# Substitutions in a minibinder against a Bradyrhizobium GreA/GreB family elongation factor

A tryptophan in a helix near the N terminus marks one edge of the site on this target, a GreA/GreB family elongation factor from Bradyrhizobium. Beyond it lie leucine-rich loops, another helix and a stretch of β-strand. The binder has 93 residues and meets the site mainly through helices 2 and 3. All structures and binding outcomes are computational estimates, and none has been measured.

Target sequence: MISDTTAWSSAVRLGCEVKFVEIGTSHLRRGRLVLPDETRTANCISVLSPIGTALLGLGPGQSIRWTERGRERSLAVLEVRASGVSPQT

Starting binder: PSEEEKKLEKLKFEIEYILEKLSKLAARVKDKEIKEDIMVLILVIPPYADALYRKAKKKKKKKENDDDYDFPYNEQLLQATLSRAEKLIKALQ

The two are predicted to dock like this:
Amino acid sequence: MISDTTAWSSAVRLGCEVKFVEIGTSHLRRGRLVLPDETRTANCISVLSPIGTALLGLGPGQSIRWTERGRERSLAVLEVRASGVSPQT
Amino acid sequence: PSEEEKKLEKLKFEIEYILEKLSKLAARVKDKEIKEDIMVLILVIPPYADALYRKAKKKKKKKENDDDYDFPYNEQLLQATLSRAEKLIKALQ
Repeated sequence: MISDTTAWSSAVRLGCEVKFVEIGTSHLRRGRLVLPDETRTANCISVLSPIGTALLGLGPGQSIRWTERGRERSLAVLEVRASGVSPQT
Repeated sequence: PSEEEKKLEKLKFEIEYILEKLSKLAARVKDKEIKEDIMVLILVIPPYADALYRKAKKKKKKKENDDDYDFPYNEQLLQATLSRAEKLIKALQ
């Protein structure tokens, strides 16, 4: 498919909320990418975790596959929401 | 000196080069969101590099490595992260 030129603005970055599926579990997941110090809630995904690292830089419709300890893991990104951009300064 | 050791040394240089470029860009870039993107990569890449170095040392003691597996080395995730760093560097020049 066409490389998504809006991938930058819609790519997974720190603070984004991501809706994705882990293939193999057929499990829809939702979480927000955070710094390791900020993983205090169940919906936070550390950028240092394997899943957080794998998600970083992906846009909607993209996927990544990797192997962990002889087991194949794969994620497909369904939706990326920029951090709820507070009226910011 | 094995072929594996040569590949690891080349990868080490690539990692160091990318980190140096990211650091220089982080010092020059004024856009706060872009600076944050760079800083995230500077945060993420070194643990993978450190795991690579530990793996090289572990070859000497591979008989007893029960509790030294803190941060799993993962070449596919490392390469994906380096690729993202290269794209960001290219976009900022």

Every substitution is in the binder. Each trial is built on and compared with the parent sequence, the best design up to that point.

## 1. D37Q, Y69T, L77S

Binder D37 (helix 2) forms a salt bridge with target R13, L77 (helix 3) packs against target P50, A54 and W66, and loop residue Y69 has no steady contact. Under these substitutions, predicted affinity moves sharply downward, and the parent stays. No reliable pose emerges. Removing both a charge pair and a hydrophobic anchor is a plausible cause.

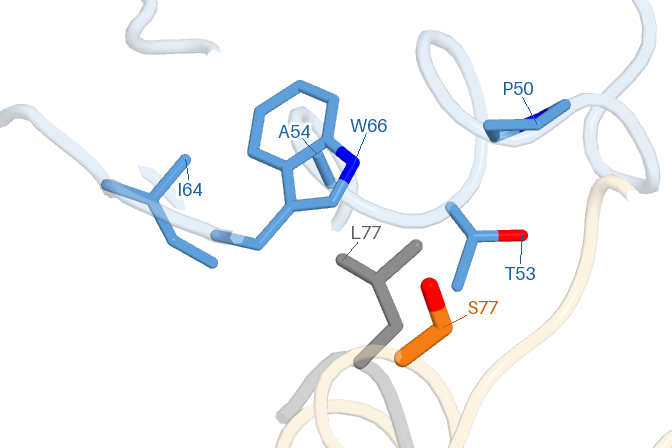
L77S overlaid on the parent's pose near target P50, A54 and W66, with the old side chain gray, the new one orange and target residues blue. These views use one predicted model apiece and draw its polar contacts as dashes; the text counts only contacts that most of the models share.

## 2. Q79R, A80V

In helix 3, Q79 has no steady contact and A80 grazes target I64. Owing to this pair, the modelled complex weakens, and the variant is dropped. V80 packs against I64, while R79 finds no partner. The β-branched valine may suit the helix less well than alanine.

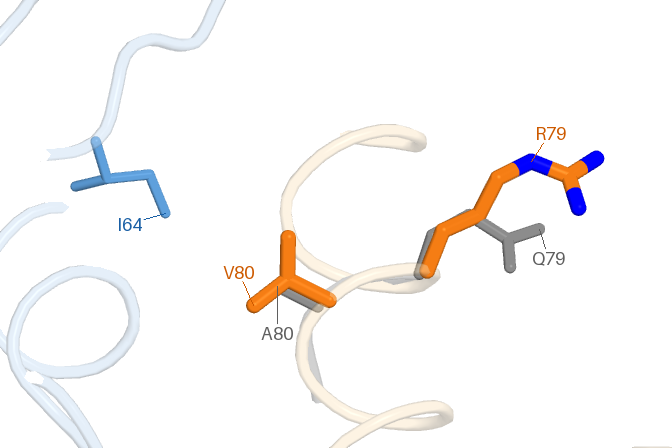
A80V and Q79R beside target I64.

## 3. D50K, F71M, A91E

D50 (helix 2) has no steady contact, loop residue F71 brushes target L48, and A91 (helix 3) rests on target W8. The variant is predicted to be affinity-preserving and is not adopted. M71 leaves L48, and E91 only skims target T6, A7 and W8. Binder L41 and R84 gain contact with W8, perhaps compensating.

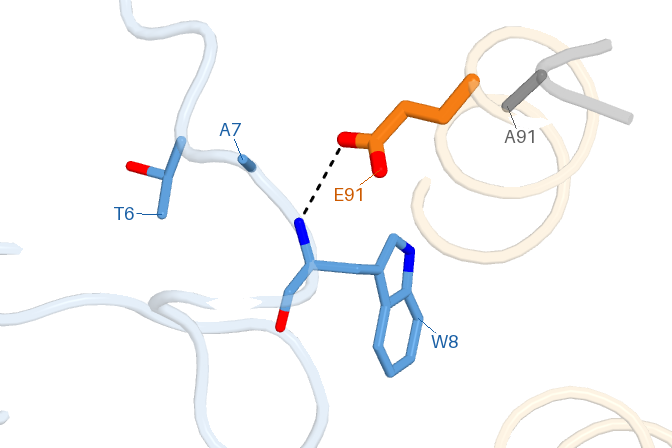
A91E beside target T6, A7 and W8.

## 4. E14R, K55E

Neither binder E14 (helix 1) nor K55 (helix 2) steadily touches the target. If we introduce both charge reversals, the model gives much looser binding, so the parent stays. The new side chains also lie off the interface, and binder L41 and R84 gain packing on target W8. The contacts do not explain the loss.

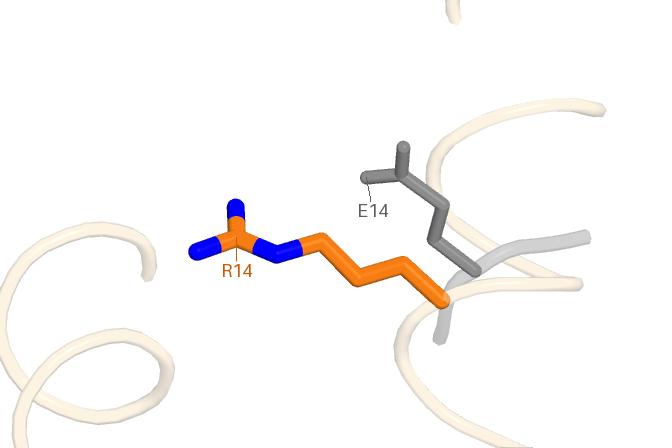
E14R, with no target residue close enough to draw.

## 5. V44I, Y48H, A80T

In helix 2, V44 packs against target V47 and L48, and Y48 against target T53; A80 grazes target I64. As a result of these substitutions, predicted affinity decreases, and none is kept. I44 retains the valine's partners and H48 adds a hydrogen bond to T53, but T80 leaves I64 and binder V40 loses target L56. Extra bulk at 44 or branching at 80 may disturb the fit.

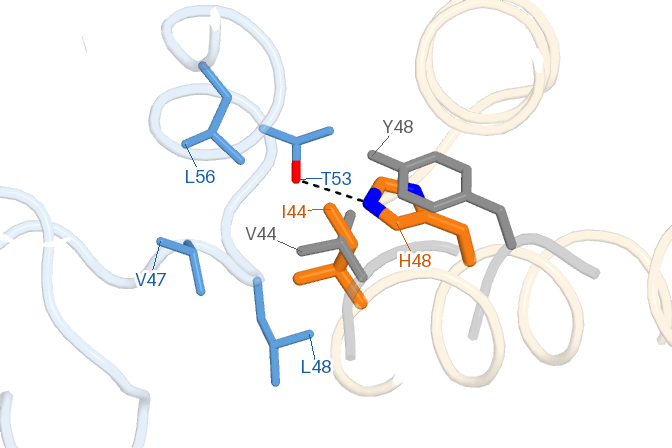
V44I and Y48H with target V47, L48, T53 and L56.

## 6. L41F, Y48H

L41 (helix 2) lightly touches target L56, and Y48 lies against target T53. There is reason to expect that this pair makes binding stronger, and the variant becomes the parent. F41 packs against both target W8 and L56, and H48 again hydrogen-bonds to T53. Binder D37 gains a hydrogen bond to W8, while F71 and R84 pick up target P50 and L58, respectively. The larger ring probably bridges two hydrophobic surfaces, although its effect is not isolated from the histidine's.

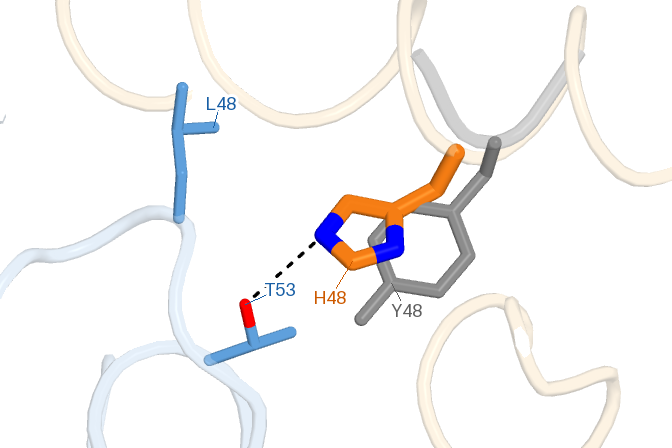
Y48H beside target L48 and T53.

## 7. D50K, N65P, A91E

D50 and loop residue N65 have no steady contact, and A91 now grazes target I2 and D4. Under these substitutions, computed affinity hardly moves, and the parent is retained. K50 and P65 stay off the target. E91 hydrogen-bonds to the backbone of target W8, a gain perhaps offset as binder F71 loses target P50.

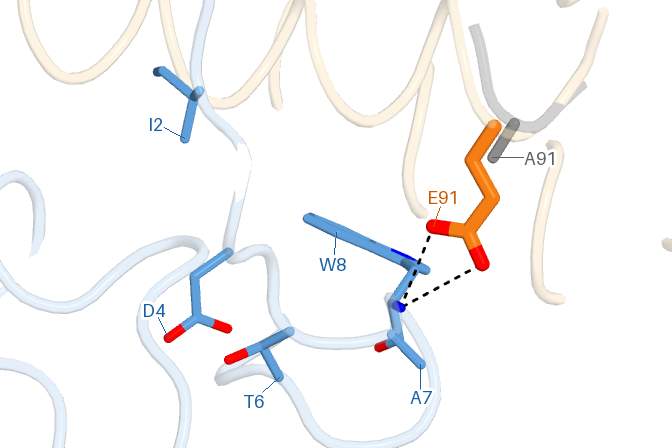
A91E near target I2, D4, T6, A7 and W8.

## 8. D37S, P72V, L88F

D37 hydrogen-bonds to target W8 and pairs with target R13, L88 (helix 3) packs against W8, and loop residue P72 has no steady contact. Owing to these changes, the predicted complex weakens, and they are discarded. S37 and F88 keep W8, and V72 reaches target P50. However, the short, neutral serine loses R13, binder H48 loses its hydrogen bond, and F71 leaves P50. These losses may outweigh the new packing.

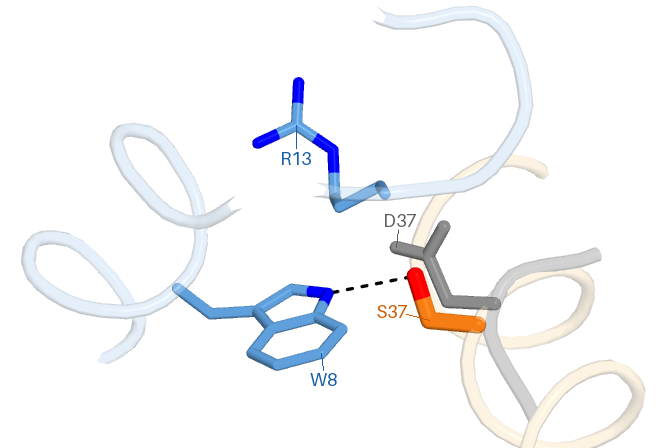
D37S beside target W8 and R13.

## 9. P46T, P47E, A91E

P46 and P47 sit within helix 2 without steady contacts, and A91 grazes target I2 and D4. The variant is predicted to be affinity-enhancing and becomes the parent. E47 packs against target L48, T46 has no partner, and E91 skims target T6, A7 and W8. The gain comes despite binder D37 losing its salt bridge and F71 leaving target P50. Proline cannot donate a backbone hydrogen bond, so replacing both may regularize the helix. A91E, present in two neutral variants, is the less likely contributor.

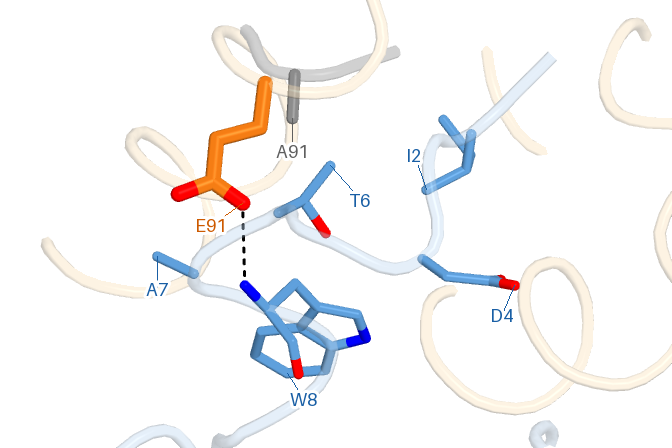
A91E with target I2, D4, T6, A7 and W8.

## 10. E36R, R84W, K87P

E36 (helix 2) brushes target L14, and K87 (helix 3) has no steady contact. R84 (helix 3) hydrogen-bonds to the backbone of target T53, A54 and L56 and packs against G57 and L58. If we introduce these substitutions, predicted binding is far looser, so the parent stays. W84 keeps the packing but not the hydrogen bonds, and R36 and P87 have no partners. Binder D37 also loses its bond to target W8, and V40 loses target L56. Both the missing guanidinium and a proline within helix 3 are plausible causes.

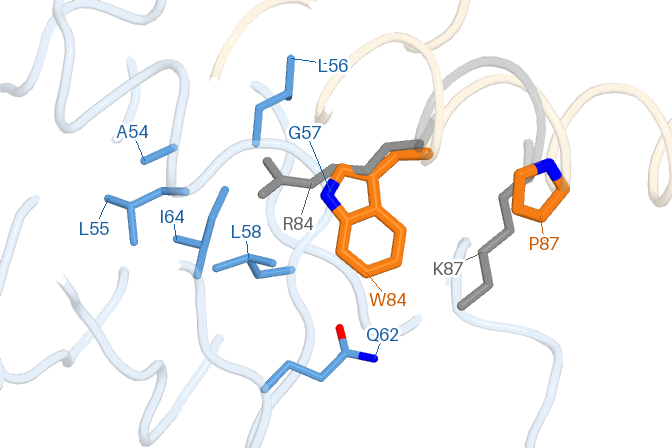
R84W and K87P near target A54, L56, G57 and L58.

## 11. I34M, R84I

I34 (helix 2) lightly touches target W8, while R84 holds the target backbone at T53, A54 and L56. As a result of this pair, modelled affinity decreases steeply, and the variant is dropped. It has no dependable pose. Isoleucine cannot donate side-chain hydrogen bonds, which points to position 84 without excluding I34M.

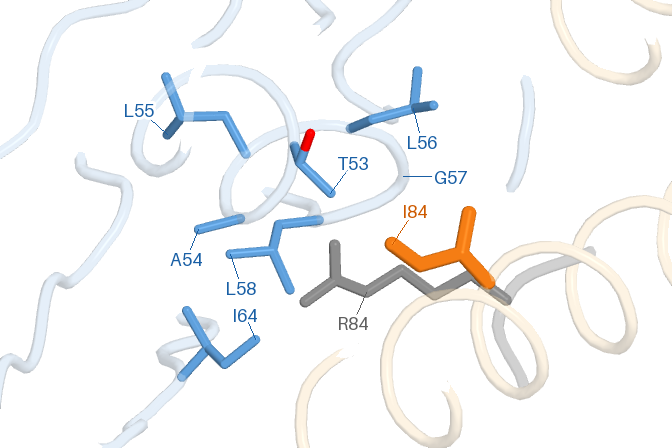
R84I overlaid on the parent's pose near target T53, A54, L56 and L58.

## 12. E36D, L77Q

E36 brushes target L14, and L77 nestles among target P50, T53, A54 and W66. There is reason to expect that these substitutions make binding weaker, and neither is kept. D36 has no steady contact. Q77 hydrogen-bonds to the P50 backbone but gives up A54, and binder R84 loses its bond to T53. As with serine in trial 1, a polar side chain seems poorly matched to this largely hydrophobic pocket.

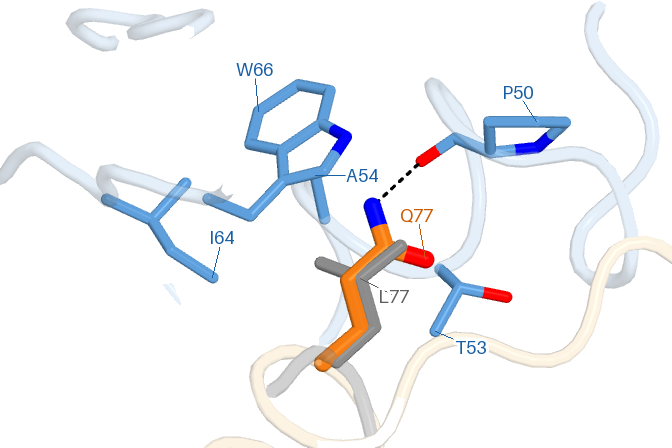
L77Q among target P50, T53, A54 and W66.

## 13. L43F, K87R

L43 (helix 2) grazes target L35, and K87 has no steady contact. Under this pair, predicted affinity is essentially unchanged, and the parent stays. F43 spreads over target L35, P36, V47 and L48, while R87 skims target D4 and T6. The broader packing brings no evident benefit, for reasons the contacts do not reveal.

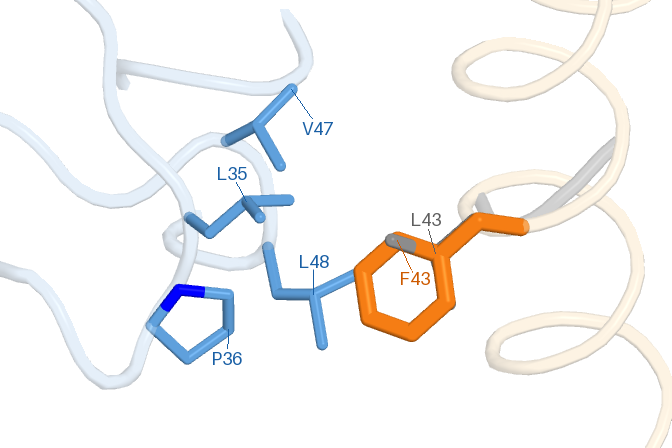
L43F beside target L35, P36, V47 and L48.

## 14. Q76R, E91Q

Q76 (helix 3) packs against target W66 and hydrogen-bonds to the T67 backbone; E91 skims target T6, A7 and W8. With these changes, the modelled complex holds about as well as before, and they are not carried forward. R76 keeps W66 without the hydrogen bond, and Q91 brushes only W8. That bond appears dispensable.

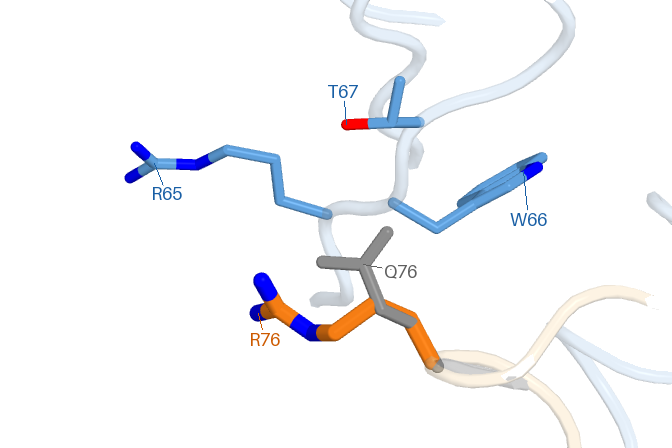
Q76R beside target R65, W66 and T67.

## 15. H48Y, R84E, L88Q

H48 now only grazes target T53, R84 binds the target backbone at T53, A54 and L56, and L88 packs against target W8. The variant is predicted to be strongly affinity-lowering and is discarded. Its pose cannot be assigned reliably. Glutamate should be repelled by the carbonyl oxygens that suit arginine, and glutamine offers W8 a less hydrophobic partner, so either may contribute.

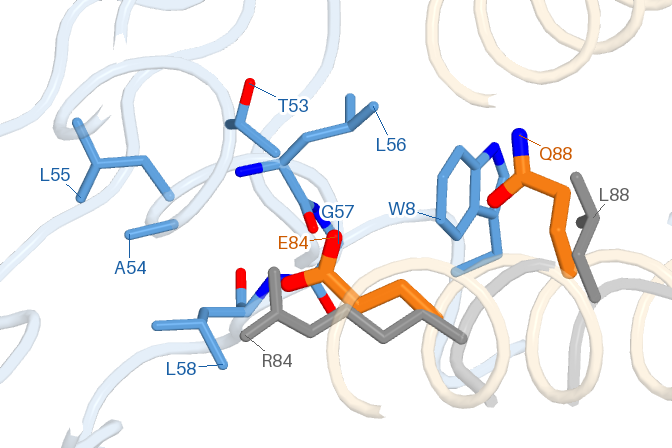
R84E and L88Q overlaid on the parent's pose near target W8, T53, A54 and L56.

## 16. E14R, L92F

Neither binder E14 nor L92, at the end of helix 3, has a steady contact. If we introduce this pair, the prediction is tighter binding, and the variant becomes the parent. F92 packs against target W8, joining binder F41 and L88, while R14 remains off the interface. The added aromatic contact is the likelier cause. E14R also appears in the unfavorable trial 4, suggesting that K55E or the different background matters there.

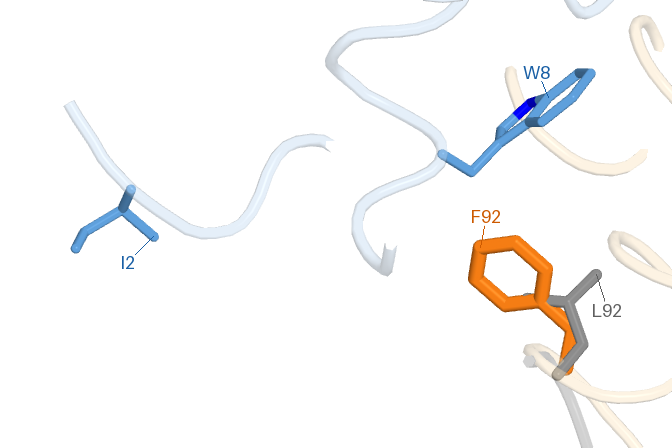
L92F beside target I2 and W8.

## 17. F71L, P72R, A80N

F71 brushes target L48, P72 now packs against target P50, and A80 grazes target I64. As a result of these substitutions, computed affinity decreases, so the parent stays. L71 shifts to target R69, N80 packs against I64, and binder H48 regains its hydrogen bond to target T53, but R72 leaves P50. Losing proline may loosen the loop, and asparagine is a poor helix former.

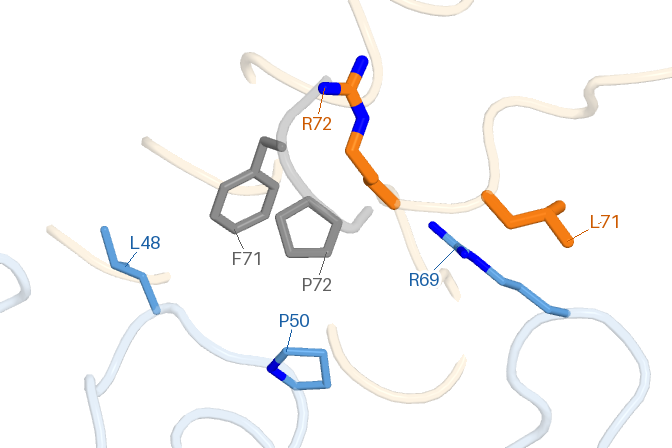
P72R and F71L near target L48, P50 and R69.

## 18. K21R, E36T, F71M

K21 (helix 1) has no steady contact, while E36 and F71 brush target L14 and L48, respectively. There is reason to expect that these changes make binding neither stronger nor weaker, and they are not adopted. R21 and T36 have no partners. M71 packs against L48 as binder P72 leaves target P50, apparently an even exchange.

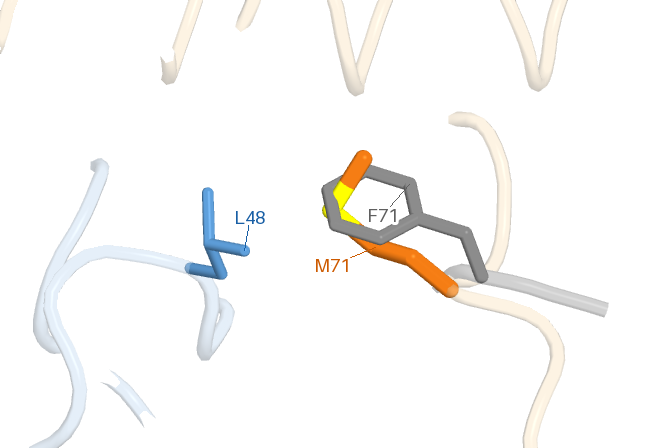
F71M beside target L48.

## 19. D50K, A56L, K57Y

Binder D50, A56 and K57, all in helix 2, have no steady contacts. Under these substitutions, predicted affinity stays about level, and the parent is retained. The replacements also lie off the interface, which probably explains their tolerance.

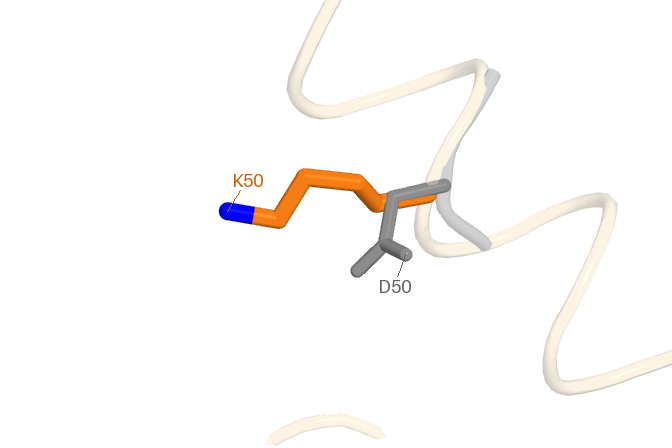
D50K, with no target residue close enough to draw.

## Final design and what the target favors

The best design is the variant from trial 16, carrying E14R, L41F, P46T, P47E, Y48H, A91E and L92F. Its interface is modelled with confidence, and its predicted binding is far stronger than that of the starting design.

Final binder: PSEEEKKLEKLKFRIEYILEKLSKLAARVKDKEIKEDIMVFILVITEHADALYRKAKKKKKKKENDDDYDFPYNEQLLQATLSRAEKLIKEFQ

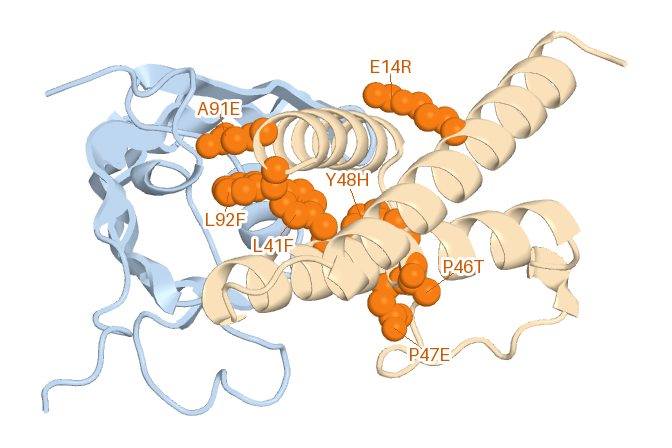
The final complex, with the target pale blue, the binder pale orange and side chains that differ from the start shown as orange spheres.

No trial changes a single residue, so individual preferences remain inferences. The predictions favor surrounding target W8 with hydrophobic side chains, here binder F41, L88 and F92, with D37 supplying a hydrogen bond and also packing against target R13. Along helix 2, V40 and V44 cover the aliphatic patch of target L14, V47, L48 and L56, while E47 meets L48 and H48 meets target T53.

On helix 3, the predictions favor leucine at 77, between target P50, A54 and W66, and arginine at 84, donating hydrogen bonds to the target backbone at T53, A54 and L56. Binder P72 adds packing on P50, and N74 and Q76 reach the target T67 backbone.

They disfavor polar residues at 77, replacement of D37 or P72, anything tried in place of alanine at 80, and prolines within the binding helices. Above all, every variant lacking R84 is predicted to bind far more weakly.